Client: My target is an HTH MerR-type domain-containing protein from Pseudomonadota, with this sequence: MTTLEELLRVHERLTTVHVERWVARGLLRPSADGQDWVFEPVDVARARLLADLTGDLGFDEEAVETVVDLLDQVHTLRRQLHQLGLAIGQQPTQTREAIAVALKDLRER

The starting binder is an antibody Fv with these heavy and light chains: VH: QVQLVQSGAEVKKPGASVKVSCKASGYTFKHHQMHWVRQAPGQGLEWMGYIVAAASYTKYNEKFKGKATMTSDTSASTAYMELSSLRSDDTAVYYCARVPNPGSGGMAYWGQGTTVTVSS VL: DIVMTQSPSTLSASVGDRVTITCKASQSVLNKLAWYQQKPGKAPKLLISDAIDLQSGVPSRFSGSGSGTEFTLTISSLQPDDFATYFCQQYRKLPWTFGQGTKLEIK

How does it sit on the target?

Consultant: Every structure and outcome I describe comes from a computational model, with no laboratory measurement behind it. Residues are numbered sequentially along each chain.

The heavy chain covers a target helix and the loop after it. In CDR-H2, heavy Val52 rests against target Ala24, while heavy Tyr57 lies across target Arg21, Ala24 and Arg25. Heavy Gln33 and Tyr50 both hydrogen-bond to the backbone of that alanine. In CDR-H1, heavy His31 leans on target Trp37. In CDR-H3, heavy Pro102 meets target Val23, and heavy Asn101 hydrogen-bonds to the backbone of target Ala32.

The light chain faces another helical stretch, where light Leu30 touches target Gln73 and light Arg92 forms a salt bridge with target Asp69.

Client: What does heavy A55L do?

Consultant: That design ranks worse than the start. Heavy Ala55, in CDR-H2, only grazes target Glu20, Arg21 and Ala24, and with leucine the antibody cannot be placed reliably. A larger, branched side chain may not fit so near the helix, though that is an inference.

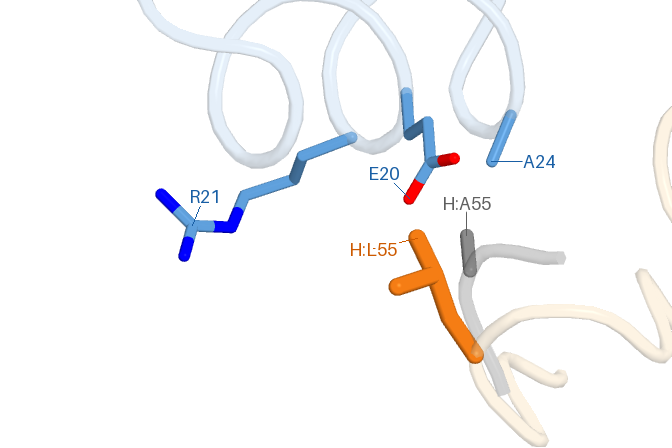
Heavy A55L beside target Glu20, Arg21 and Ala24, with the old side chain in gray, the new one in orange and target residues in blue. Each close-up shows one of several predicted models, with close polar atoms joined by dashes; a bond that most other predictions lack is treated as absent in the text.

Client: And heavy G103Q?

Consultant: It is a poorer predicted binder than the start. Heavy Gly103, in CDR-H3, lies just within reach of target Arg29, and the glutamine version has no dependable bound structure. Glycine takes little room and allows unusual backbone angles, and this loop may need either property.

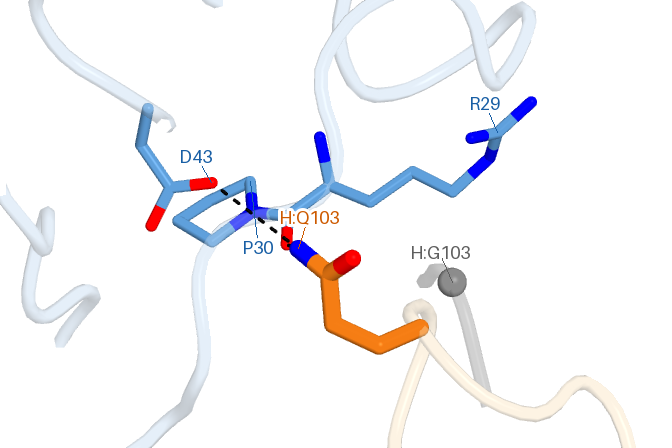
Heavy G103Q with target Arg29, Pro30 and Asp43.

Client: How about heavy G26E/N101L/P102F?

Consultant: Predicted affinity is far lower than for the start. Heavy Gly26 has no consistent contact to lose. Leucine, however, lacks the amide with which heavy Asn101 can bond to the backbone of target Ala32, and phenylalanine replaces the compact, rigid heavy Pro102 next to target Val23. Either could upset CDR-H3, but the new arrangement is uncertain and no single change can be blamed.

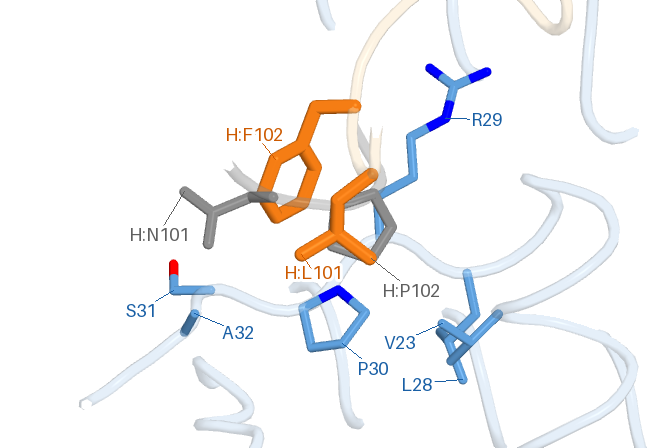
Heavy N101L/P102F near target Val23, Arg29, Pro30 and Ala32.

Client: What happens with heavy H31Y/G105D plus light L30I?

Consultant: The combination is inferior by the score, so the start remains the best design so far. Originally heavy His31 touches target Trp37, light Leu30 touches target Gln73, and heavy Gly105 has no regular partner. The design introduces a larger ring, a negative charge and different branching all at once, and its position on the target is too doubtful to show which matters.

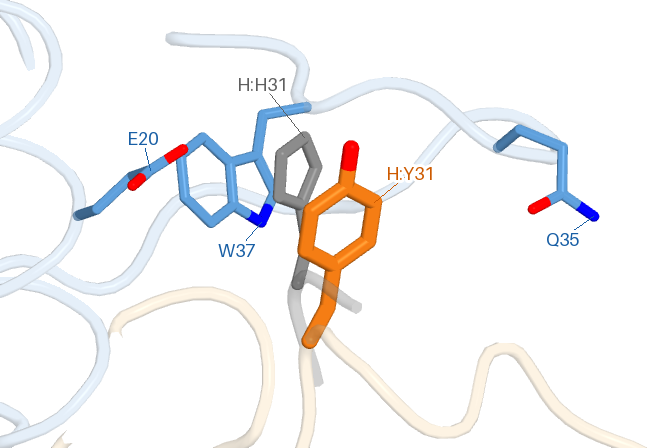
Heavy H31Y with target Glu20, Gln35 and Trp37.

Client: What about heavy Y50M?

Consultant: It ranks worse than the start. Heavy Tyr50 hydrogen-bonds to the backbone of target Ala24, and methionine has neither the hydroxyl nor the rigid ring that positions it. Losing that bond is a plausible cause, although there is no trustworthy model of the new complex.

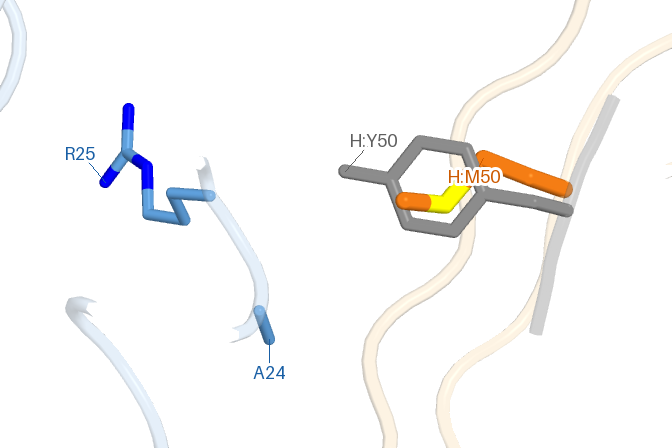
Heavy Y50M beside target Ala24 and Arg25.

Client: And light L30I on its own?

Consultant: Predicted affinity is essentially unchanged, and leucine stays. In CDR-L1, isoleucine keeps the contact with target Gln73 and also reaches target Thr76, to no evident benefit. This suggests that the earlier loss with light L30I involves the heavy changes that accompany it.

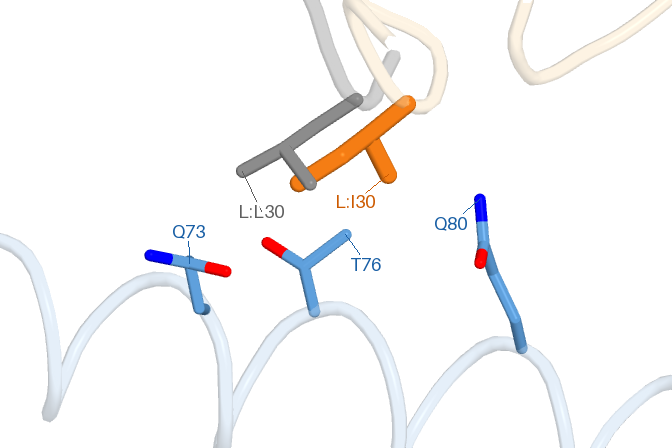
Light L30I with target Gln73, Thr76 and Gln80.

Client: How does heavy S56N fare?

Consultant: It ranks level with the start and is not kept. Neither serine nor asparagine at this CDR-H2 position makes lasting contact with the target, which fits the neutral result.

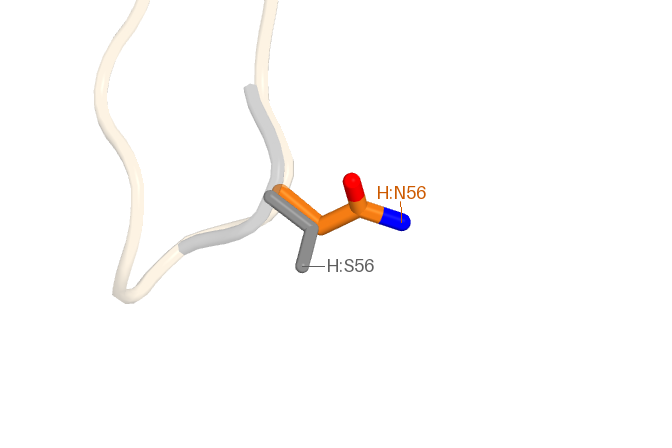
Heavy S56N, with no target residue near enough to draw.

Client: What does light N31E do?

Consultant: It is a better predicted binder and becomes the best design so far. Light Asn31, in CDR-L1, only brushes target Thr76. Glutamate settles against that threonine and forms a salt bridge with target Arg79, so its extra length and negative charge appear to suit this spot. Its neighbors engage too: light Leu30 and Lys32 both gain contact with target Asp72, the lysine adding a salt bridge.

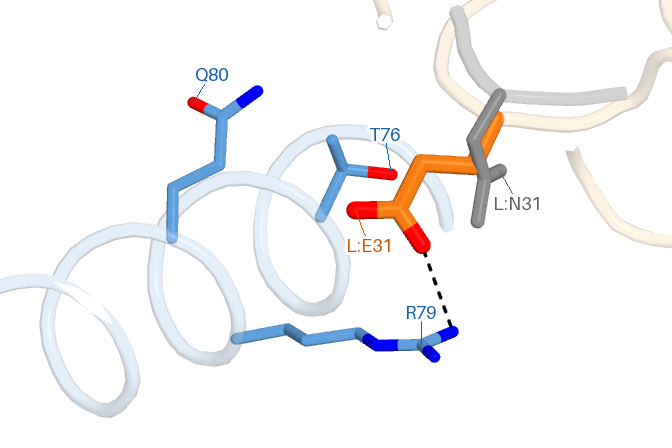
Light N31E with target Thr76, Arg79 and Gln80.

Client: What if heavy V52F is added to that?

Consultant: Predicted affinity is higher, and the change is carried forward. Where heavy Val52 reaches only target Ala24, phenylalanine spans target Val23, Ala24 and Trp37. The broad ring probably covers this hydrophobic patch more fully. Nearby, heavy His31 gains a backbone hydrogen bond with target Trp37, and heavy Ala54 comes to rest against target Glu20.

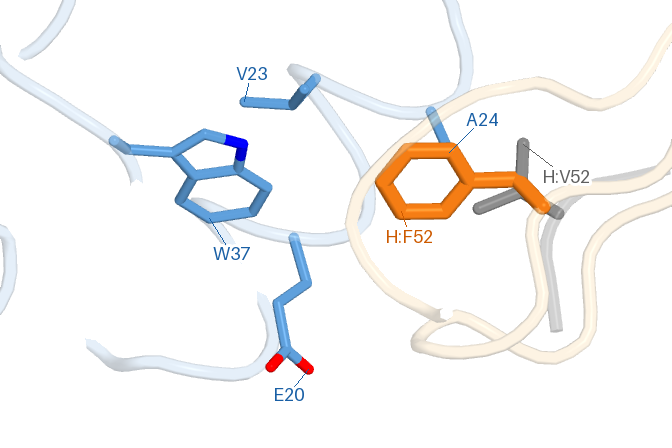
Heavy V52F among target Glu20, Val23, Ala24 and Trp37.

Client: And heavy H32F/S56D together with light I52F?

Consultant: This design is superior by the score and becomes the best design so far, with all three changes kept. Heavy His32 hardly reaches target Ala32, whereas phenylalanine lies against target Ala32, Asp36 and Trp37. More of CDR-H1 joins in: heavy Tyr27 meets target Gln35, and heavy Thr28 hydrogen-bonds to target Asp36 and, backbone to backbone, to target Gln35.

Heavy position 56 stays out of contact, light position 52 gives up a faint touch on target Arg79, and light Glu31 loses a hydrogen bond to target Thr76. The new contacts cluster around CDR-H1, but no design separates the three changes, so the gain belongs to the set.

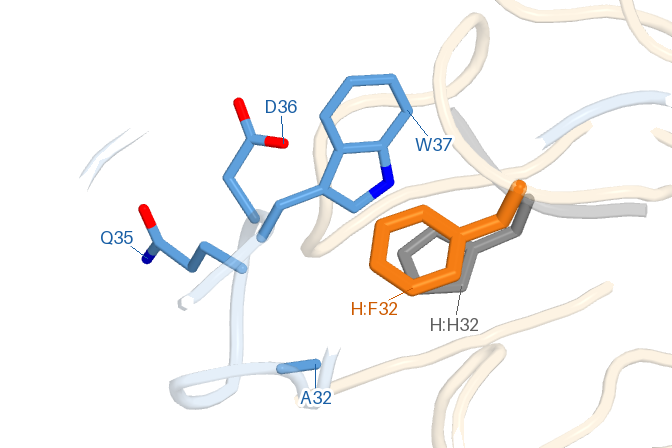
Heavy H32F with target Ala32, Gln35, Asp36 and Trp37.

Client: What happens when heavy F52V puts the valine back?

Consultant: It ranks worse than the best design so far, so phenylalanine stays. The ring here touches target Glu20, Val23, Ala24 and Trp37, and valine retains only the alanine. Heavy Gln33 also loses its hydrogen bond to the backbone of target Val23. The preference for the ring thus holds in two backgrounds.

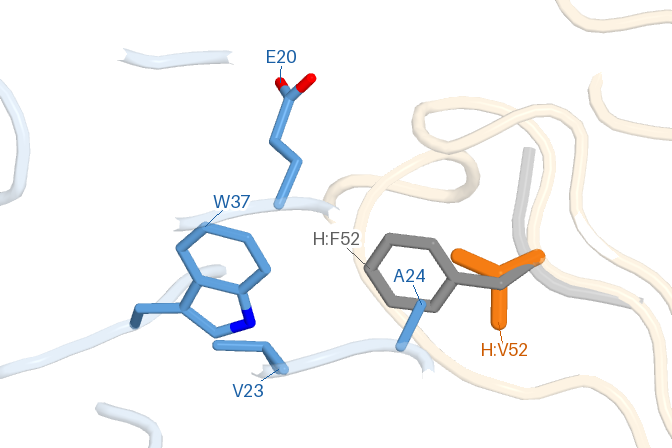
Heavy F52V among target Glu20, Val23, Ala24 and Trp37.

Client: How does heavy H31Y do as a single change?

Consultant: The score barely distinguishes it from the best design so far, and histidine is retained. Tyrosine preserves the packing and backbone hydrogen bond with target Trp37 but drops the histidine's contacts with target Asp36. Heavy Thr28 also lets go of that aspartate and rearranges its bonds to target Gln35. Heavy Tyr27 leaves that glutamine, while heavy Pro102 gains contact with target Trp37. The gains and losses seem to cancel.

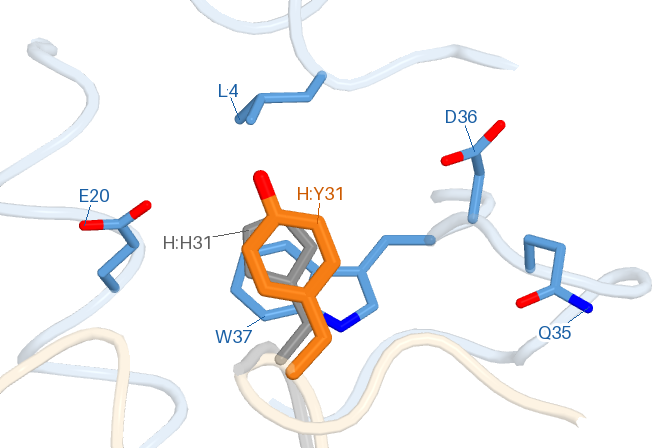
Heavy H31Y near target Gln35, Asp36 and Trp37.

Client: What about heavy F32Y/A54K with light L30I?

Consultant: It ranks about the same as the best design so far, and none of it is kept. Heavy Tyr32 still touches target Ala32 but trades target Asp36 and Trp37 for target Gly34, bonding to its backbone. Heavy Tyr27 and Thr28 likewise shift from target Gln35 to Gly34. Heavy Lys54 keeps the alanine's contact with target Glu20, adds a salt bridge to it and reaches target Trp37. Light Ile30 holds target Gln73 and Thr76 but loses Asp72. A new salt bridge need not improve a design when other contacts move at the same time.

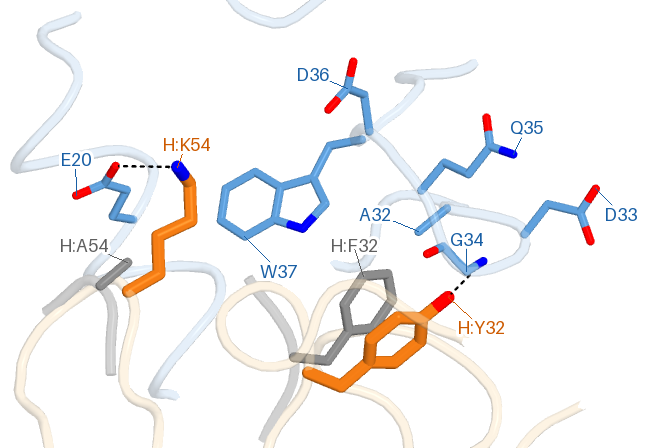
Heavy F32Y/A54K with target Glu20 and the loop from Ala32 to Trp37.

Client: And light L30S?

Consultant: Predicted affinity holds roughly steady, and the best design so far is unchanged. Light Leu30 lies along target Asp72, Gln73 and Thr76, while serine only skims the threonine. Light Glu31 moves its packing from target Thr76 to Gln80. Light Lys32 loses packing against target Asp72 but also escapes the nearby positive charge of target Arg29. That relief may offset the losses, or the leucine's contacts may simply contribute little.

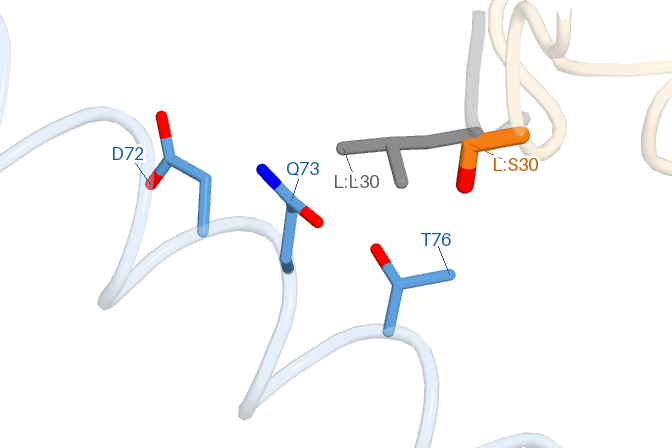
Light L30S beside target Asp72, Gln73 and Thr76.

Client: How does heavy F52S/A55G/Y57F compare?

Consultant: It is a far poorer predicted binder than the best design so far. Heavy Ser52 touches only target Ala24, abandoning target Glu20, Val23 and Trp37. Heavy Gly55 loses the alanine's contact with target Arg21, and heavy Phe57 keeps target Arg25 but not Ala24. Heavy Gln33 also loses its bond to the backbone of target Val23, and heavy Ala54 parts from target Glu20. Given the valine result, removing the ring at heavy position 52 probably contributes, but each change's share is unknown.

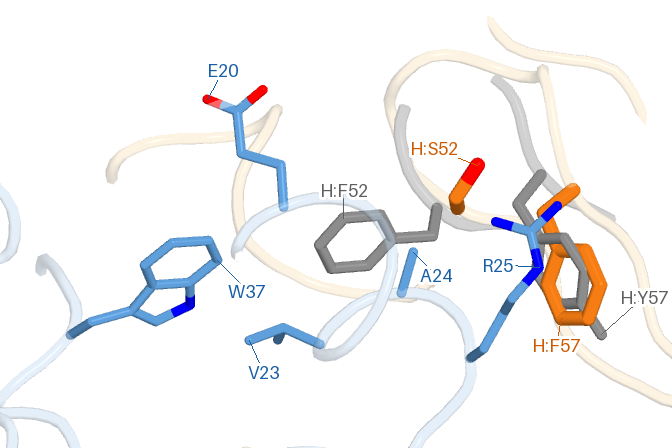
Heavy F52S/Y57F with target Glu20, Val23, Ala24, Arg25 and Trp37.

Client: Which design is best overall?

Consultant: The one carrying heavy H32F/V52F/S56D and light N31E/I52F. It ranks far better than the start, and its interface is modelled with confidence. Its sequence is: VH: QVQLVQSGAEVKKPGASVKVSCKASGYTFKHFQMHWVRQAPGQGLEWMGYIFAAADYTKYNEKFKGKATMTSDTSASTAYMELSSLRSDDTAVYYCARVPNPGSGGMAYWGQGTTVTVSS VL: DIVMTQSPSTLSASVGDRVTITCKASQSVLEKLAWYQQKPGKAPKLLISDAFDLQSGVPSRFSGSGSGTEFTLTISSLQPDDFATYFCQQYRKLPWTFGQGTKLEIK

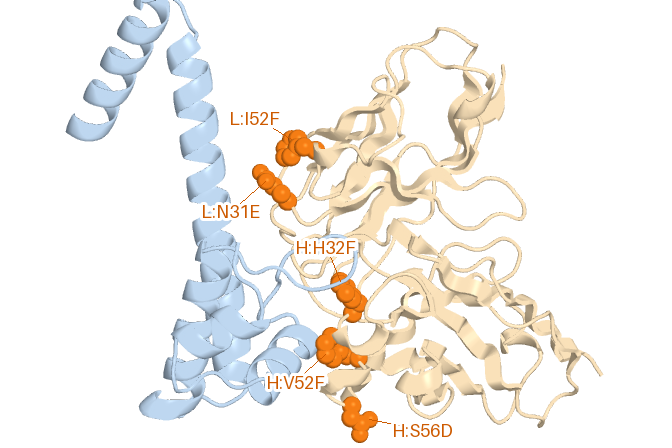
The whole final complex, with the target in pale blue, the binder in pale orange and side chains that differ from the start as orange spheres.

Client: So what does this target want from a binder?

Consultant: The predictions most clearly favor two features, each supported by a single change: an aromatic ring at heavy position 52, covering target Val23, Ala24 and Trp37, and glutamate at light position 31, paired with target Arg79. Phenylalanine at heavy position 32, against the target loop, is favored as part of a set.

Around these, the modelled interface uses heavy Gln33, Tyr50 and Asn101 for hydrogen bonds to the target backbone, and positive light Lys32 and Arg92 opposite target Asp72 and Asp69. Small residues are preferred at heavy Ala55 and at heavy Gly103, whose backbone bonds to target Arg29 and Pro30. Light position 30 and heavy position 56 tolerate substitution, and heavy position 31 accepts tyrosine in the final background.

The predictions argue against adding bulk at heavy positions 55 or 103, replacing heavy Tyr50 with methionine, or shrinking heavy Phe52. With less certainty, since the evidence comes from a combination, they also favor leaving heavy Asn101 and Pro102 in place.